# Shaping a nanobody against a BadM/Rrf2 family regulator

The target was a transcriptional regulator of the BadM/Rrf2 family, a group of bacterial DNA-binding proteins. The site lay across several helices and their neighbouring loops.

Target sequence: MRITSKIDYAVRLAAELAAAYPSGDWVKADDLARAQDVPAQYVLGLVNTLKQAGLVVTHRGAGGGAKLALPPDRVPVADVIRAIDGPLASVGGTHVEDVEYRGSAVAVRDVWVGLRAAMRSVLDTVSLADVVAGELPPSVAGLIADDDAWRTRPNRRDTRPRGASSDSVTSA

Starting nanobody: QLQLVESGGGLVQAGGSLRLSCTASGSTRYMGWFRQGPGKEREFVAYIYVRNGLTYYADSVKGRFTISRDNAKNTLYLQMNSLKSEDTAVYYCAATDRRNPTEDVWGKGTRVTVSS

The two are predicted to dock like this:
Amino acid sequence: MRITSKIDYAVRLAAELAAAYPSGDWVKADDLARAQDVPAQYVLGLVNTLKQAGLVVTHRGAGGGAKLALPPDRVPVADVIRAIDGPLASVGGTHVEDVEYRGSAVAVRDVWVGLRAAMRSVLDTVSLADVVAGELPPSVAGLIADDDAWRTRPNRRDTRPRGASSDSVTSA
Amino acid sequence: QLQLVESGGGLVQAGGSLRLSCTASGSTRYMGWFRQGPGKEREFVAYIYVRNGLTYYADSVKGRFTISRDNAKNTLYLQMNSLKSEDTAVYYCAATDRRNPTEDVWGKGTRVTVSS
């Protein structure tokens, strides 16, 4: 999985709705866009996608807007990502456990299954409530306590001083 | 079990000020104030997230009310200035219990009456 702009915007919008959830108020699209610096042209489409996934409810009219459909502590970050982009990991549209490899590559399926498990251990564990409160679960907090987690690993072909460009999904 | 105890309500003239307090018996993620006026549904007033201090206010109270928290005392405050007759209500403290986060816990309320 790559964290695309669409996923990043969706998570930002979901976090803003989660922050507002205790108020019981509808949040207008313009306010969402402004609060999270999401380009306005994407906000309504992303909100509608989250609505179709059952994560958001909307109300039309002057007093309307969007709210989370569930309490923030019941919405993992992974659910927002799946609503936007589908499964956390796949190979050409195939679930990672269903891909066949042979010869010297037979263990590659195990690598992808392990990657998906690692992504779930973070993304299904962190709720929107955790994000807004700034209080990540201990297992995830432990991962980011490692100084190496904060360093970008350079690309083998890019060894120049400008090597901050090569952060990849395989570095999880 | 999380418990919330409000205080500071009373009778005040329009334009006056009051400060409400709410003491929590345990750890919370956010604390806030809701109110219920005569013949009205309970409505949101303000809340604050405990760890990062993020605050939200209802439009009707912005600029007049200030929510704050004393972390050492585990106490939430609502400073209410420029009070209007429409601020007359029973004010309820609410919080999320960290141990049982699926529902909010409510105080018994404190009455605020604004006379004109």

Nothing was tested at the bench, and every structure and change in binding was a computed prediction. Residues were numbered sequentially along each chain, not by an antibody scheme. Each mutant was made from, and compared with, the best design so far, called the baseline.

## The three binding loops

The first mutant changed tyrosine 47 to glutamate, arginine 51 to glutamine, asparagine 52 to histidine and tyrosine 56 to arginine, in and around the nanobody's CDR2 loop. It was a poorer predicted binder and was dropped. Neither it nor the starting design could be placed reliably on the target, so contacts offered no explanation.

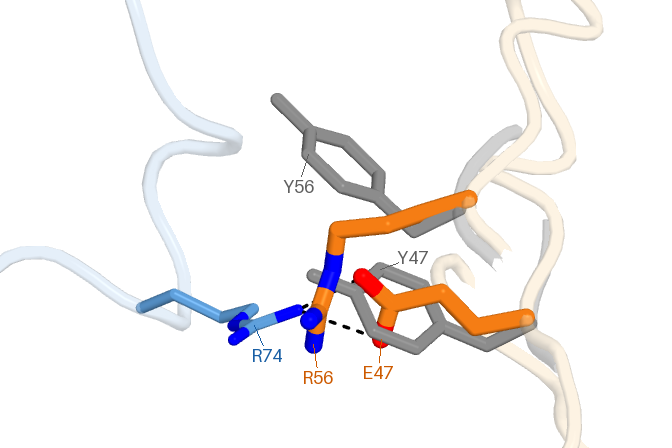
Tyrosine 47 to glutamate and tyrosine 56 to arginine near target Arg74, with the old binder laid onto the new pose (old side chains gray, new ones orange, target residues blue). Only one of the repeated predictions is pictured each time, with dashes for its possible hydrogen bonds; only those that persist from model to model count as bonds in the text.

Changing tyrosine 30 to leucine in CDR1 and arginine 98 to lysine in CDR3 was predicted to strengthen binding, and this pair entered the baseline. The nanobody now had a defined pose, with its Leu30 against target Pro22 and its Lys98 in a salt bridge with target Glu135. Either mutation, or both, could have been responsible.

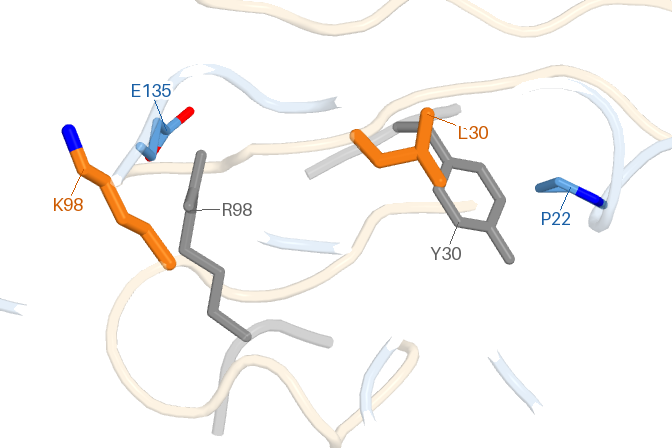
Arginine 98 to lysine and tyrosine 30 to leucine, with target Pro22 and Glu135.

In CDR2, asparagine 52 to threonine left predicted binding about the same and was not kept. Asparagine had hydrogen-bonded to the backbone of target Val132, whereas threonine only grazed Val132, Ala133 and Gly134. That bond apparently mattered little here.

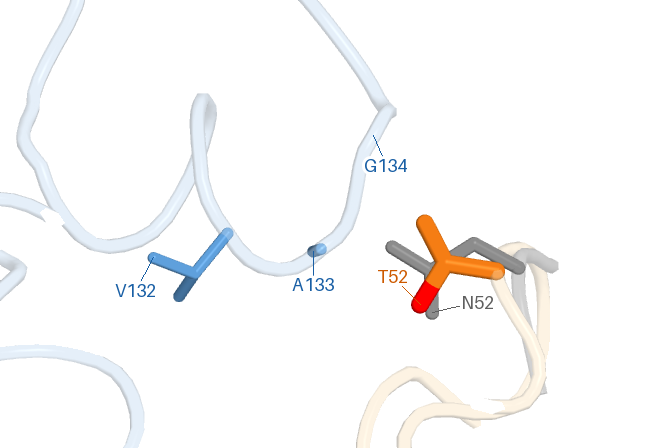
Asparagine 52 to threonine, with target Val132, Ala133 and Gly134.

The next mutant combined asparagine 52 to threonine with tyrosine 56 to aspartate, lysine 98 back to arginine and, in CDR3, glutamate 103 to phenylalanine. A better predicted binder, it became the baseline. This time Thr52 preserved the bond to target Val132 and rested against Ala133. Binder position 56 gave up its packing against target Ala19 and Ala20, position 98 lost its salt bridge, and Phe103 merely brushed target Pro22. Meanwhile, binder Arg99 gained hydrogen bonds to target Ser127 and the Thr125 backbone. No single mutation could be credited from this comparison.

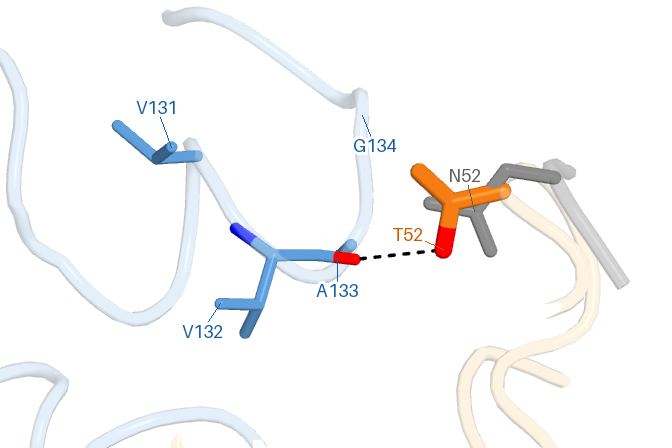
Asparagine 52 to threonine, with target Val131 through Gly134.

## CDR3 and the CDR2 face

Mutating arginine 99 to alanine in CDR3 was predicted to weaken binding greatly, so arginine stayed. Besides its two hydrogen bonds, it had lain against target Asp73 and formed a salt bridge with target Asp130. Alanine had neither the reach nor the charge for this acidic patch, which probably explained why the pose became uncertain.

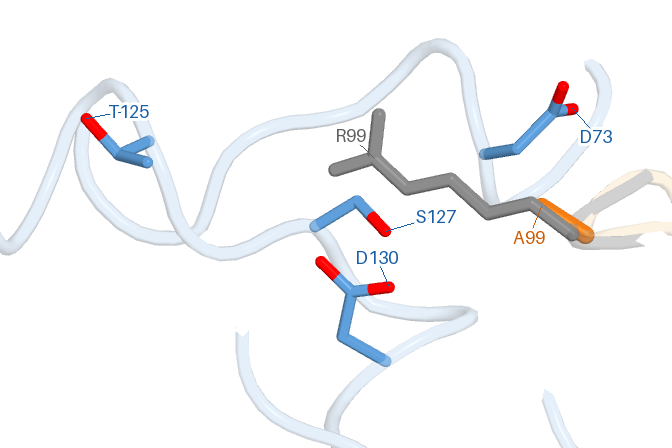
Arginine 99 to alanine, with target Asp73, Thr125, Ser127 and Asp130.

Predicted binding was also far weaker with tyrosine 49 to arginine in CDR2, and the mutant was discarded. The tyrosine had covered target Ala19, Val132 and Ala133, but with arginine no dependable pose remained. A charged group was likely a poor substitute for a ring on this nonpolar surface.

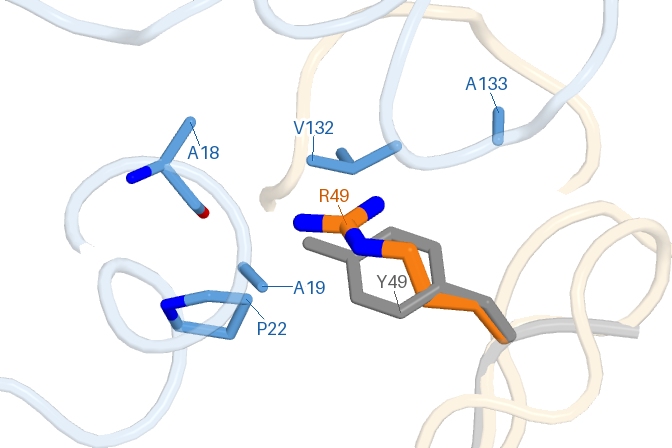
Tyrosine 49 to arginine, laid onto the earlier pose near target Ala19, Val132 and Ala133.

With leucine 54 to tyrosine, also in CDR2, the nanobody was predicted to bind more tightly, and the mutation was carried forward. Leucine had contacted target Val132, while tyrosine lay against target Ala19. Its flat ring may have been a better cover for the helix surface around that small side chain.

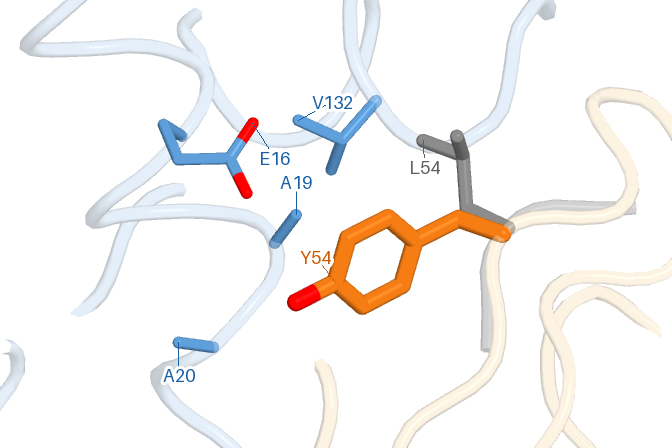
Leucine 54 to tyrosine, with target Glu16, Ala19, Ala20 and Val132.

Reverting phenylalanine 103 to glutamate gave a much poorer predicted binder, so phenylalanine was retained. The mutant had no reliable pose, a loss that the ring's faint contact with target Pro22 did not explain. Phenylalanine may have supported the shape of CDR3, or glutamate may have been unwelcome near an acidic site.

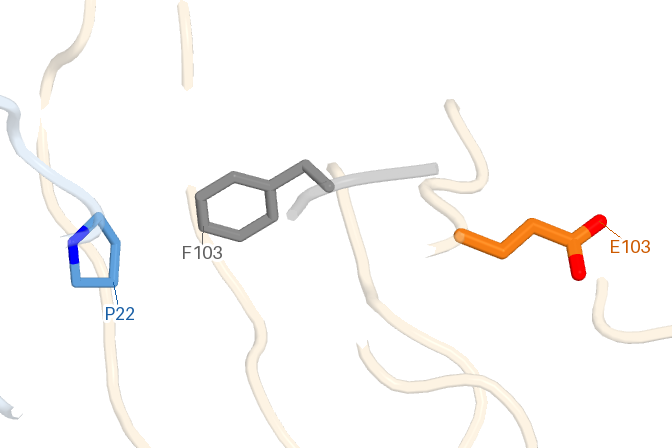
Phenylalanine 103 to glutamate, laid onto the earlier pose near target Pro22.

Together, leucine 30 to tyrosine, threonine 52 to asparagine, aspartate 56 to tyrosine and arginine 99 to alanine were predicted to diminish binding sharply, and none was kept. The baseline's contacts at these positions, including those with target Pro22, Asp130 and Val132, gave way to an uncertain placement. Removing binder Arg99 had been similarly damaging alone, so the other mutations could not be judged.

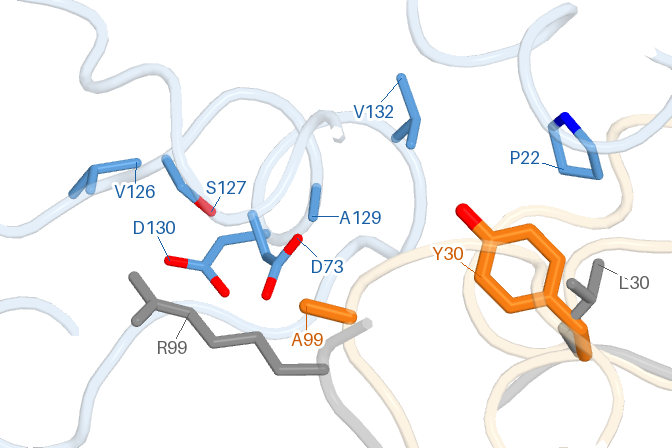
Arginine 99 to alanine and leucine 30 to tyrosine, laid onto the earlier pose near target Pro22, Asp73, Ser127 and Asp130.

Tyrosine 49 to tryptophan was predicted to boost binding and joined the baseline. Tryptophan kept the contacts with target Ala19, Val132 and Ala133, extended to Pro22 and hydrogen-bonded to the Ala19 backbone. Nearby, binder Thr52 gained packing against target Val132, as did binder Tyr54 against target Ala20. Taken with the arginine mutant, this suggested that the patch favored a broad aromatic surface, with the indole NH as a useful donor.

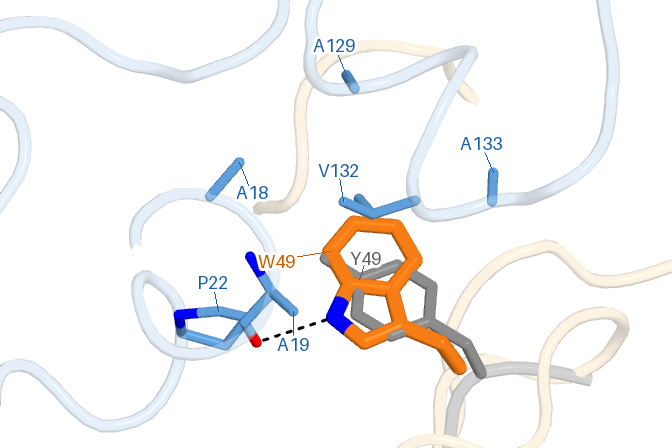
Tyrosine 49 to tryptophan, with target Ala19, Pro22, Val132 and Ala133.

A mutant carrying leucine 30 to methionine, threonine 52 to phenylalanine, tyrosine 54 to phenylalanine and arginine 99 to lysine was predicted to bind far more weakly. It lacked a trustworthy pose and was set aside. Phenylalanine could not offer threonine's hydroxyl to target Val132, and lysine may have been unable to span target Thr125, Ser127 and Asp130 as arginine had. The individual effects remained unresolved.

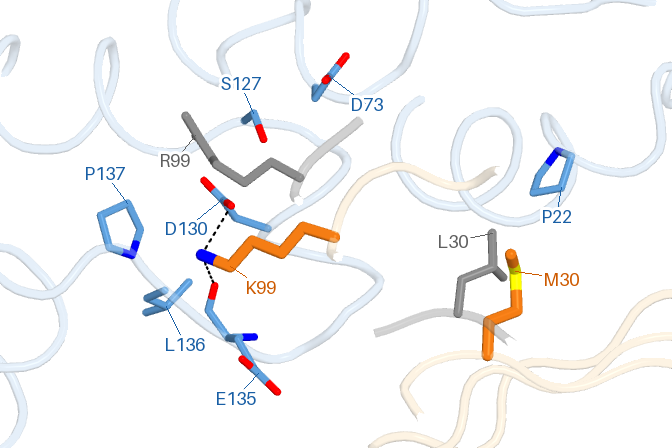
Arginine 99 to lysine and leucine 30 to methionine, with target Pro22, Asp73, Ser127 and Asp130.

## The edges of the site

Just beyond CDR2, aspartate 56 to tyrosine made little difference to predicted binding, and the baseline stood. Aspartate had hydrogen-bonded to target Ser23 but sat near the like charge of target Asp25. Tyrosine removed that pairing, lay against target Ala20, Ser23 and Asp25, and hydrogen-bonded to Asp25. Binder Tyr54, however, traded target Ala20 for Glu16, and binder Thr52 lost its packing against target Val132. The gains and losses may have cancelled.

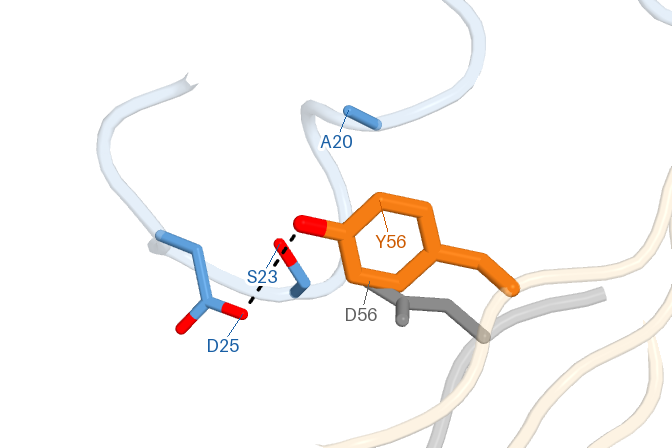
Aspartate 56 to tyrosine, with target Ala20, Ser23 and Asp25.

In CDR3, proline 101 to glutamine made predicted binding stronger and was adopted. Proline had touched target Pro72 and Asp73. Glutamine also reached target Tyr21 and Pro71, and hydrogen-bonded to both the backbone and side chain of Asp73. Its length and amide group apparently outweighed losses elsewhere, including the contact of binder Leu30 with target Pro22 and the bond from binder Arg99 to target Ser127.

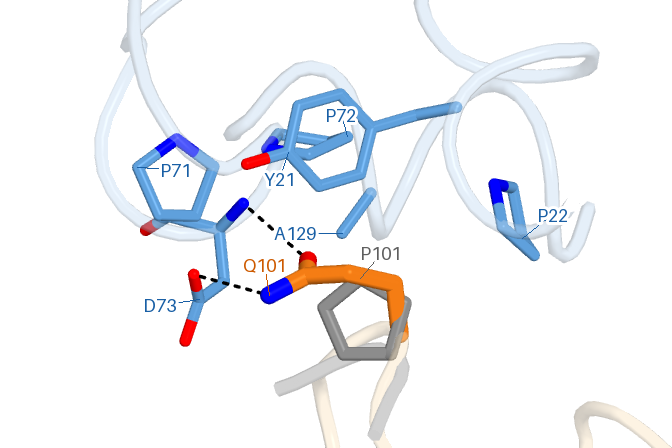
Proline 101 to glutamine, with target Tyr21, Pro71, Pro72 and Asp73.

Pairing tyrosine 54 to phenylalanine with glutamine 101 to serine produced a far poorer predicted binder, which was not kept. Phenylalanine still covered target Ala19 and Ala20. Serine maintained hydrogen bonds to target Asp73 but no longer reached Tyr21 or Pro71, and binder Arg29 lost its salt bridge with target Glu135. The shorter side chain was a plausible cause, although the missing tyrosine hydroxyl could not be excluded.

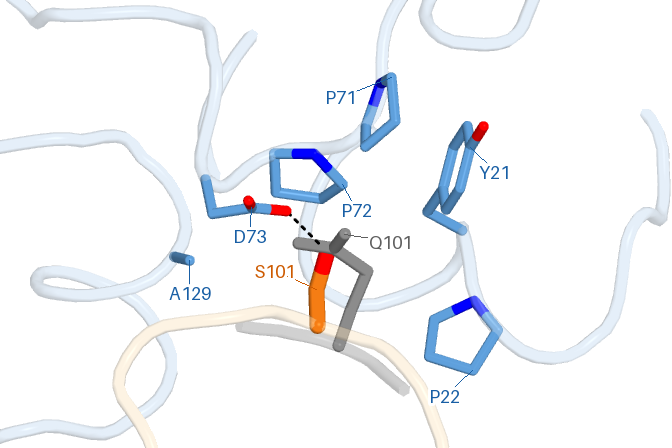
Glutamine 101 to serine, with target Tyr21, Pro71, Pro72 and Asp73.

Arginine 29 to alanine in CDR1, with tyrosine 47 to leucine at the base of CDR2, was predicted to weaken binding severely, leaving the baseline unchanged. Arginine had formed salt bridges with target Asp130 and Glu135, whereas alanine made no lasting contact. Leucine still lay against target Pro22 and Ser23 but lacked tyrosine's hydrogen bonds to the backbone of target Ala19 and Ala20. Either set of lost polar contacts could have contributed.

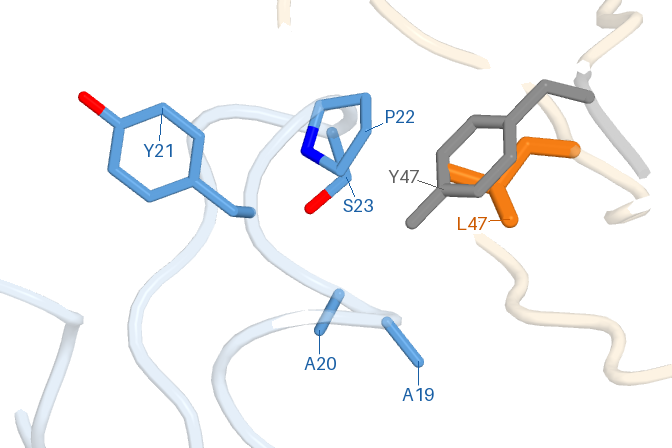
Tyrosine 47 to leucine, with target Ala19 through Ser23.

## The whole interface

The best design was the baseline formed by proline 101 to glutamine, a far better predicted binder than the start. It also carried Leu30, Trp49, Thr52, Tyr54, Asp56 and Phe103.

Final nanobody: QLQLVESGGGLVQAGGSLRLSCTASGSTRLMGWFRQGPGKEREFVAYIWVRTGYTDYADSVKGRFTISRDNAKNTLYLQMNSLKSEDTAVYYCAATDRRNQTFDVWGKGTRVTVSS

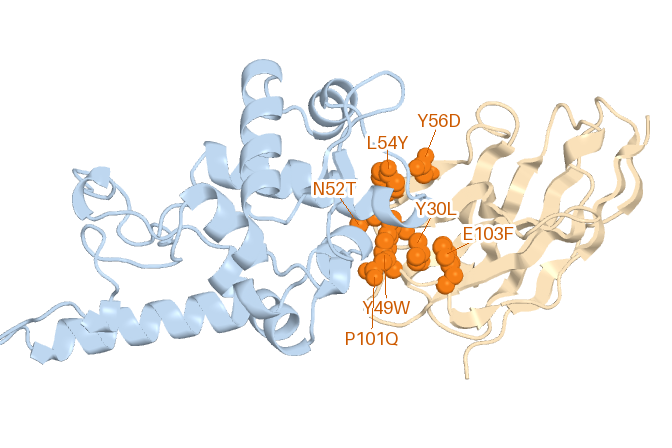
The final complex, with the target pale blue, the binder pale orange and side chains that differ from the start as orange spheres.

The predictions favored aromatic side chains over the target's nonpolar patch of Ala19, Ala20, Pro22, Val132 and Ala133, particularly tryptophan at binder position 49 and tyrosine at 54. In CDR3 they favored arginine at 99 to meet target Asp130, glutamine at 101 to pack and hydrogen-bond around target Asp73, and phenylalanine over glutamate at 103, despite its scant contact. The positive charge of binder Arg29 and the hydroxyl-bearing ring of Tyr47 also appeared worth keeping, although they were tested only together.

Binder position 56 accepted aspartate or tyrosine, and position 52 accepted asparagine or threonine. The changes to avoid, according to the predictions, were a charged replacement for the ring at 49 or 103, and shortening the side chains that reached the target's acidic residues.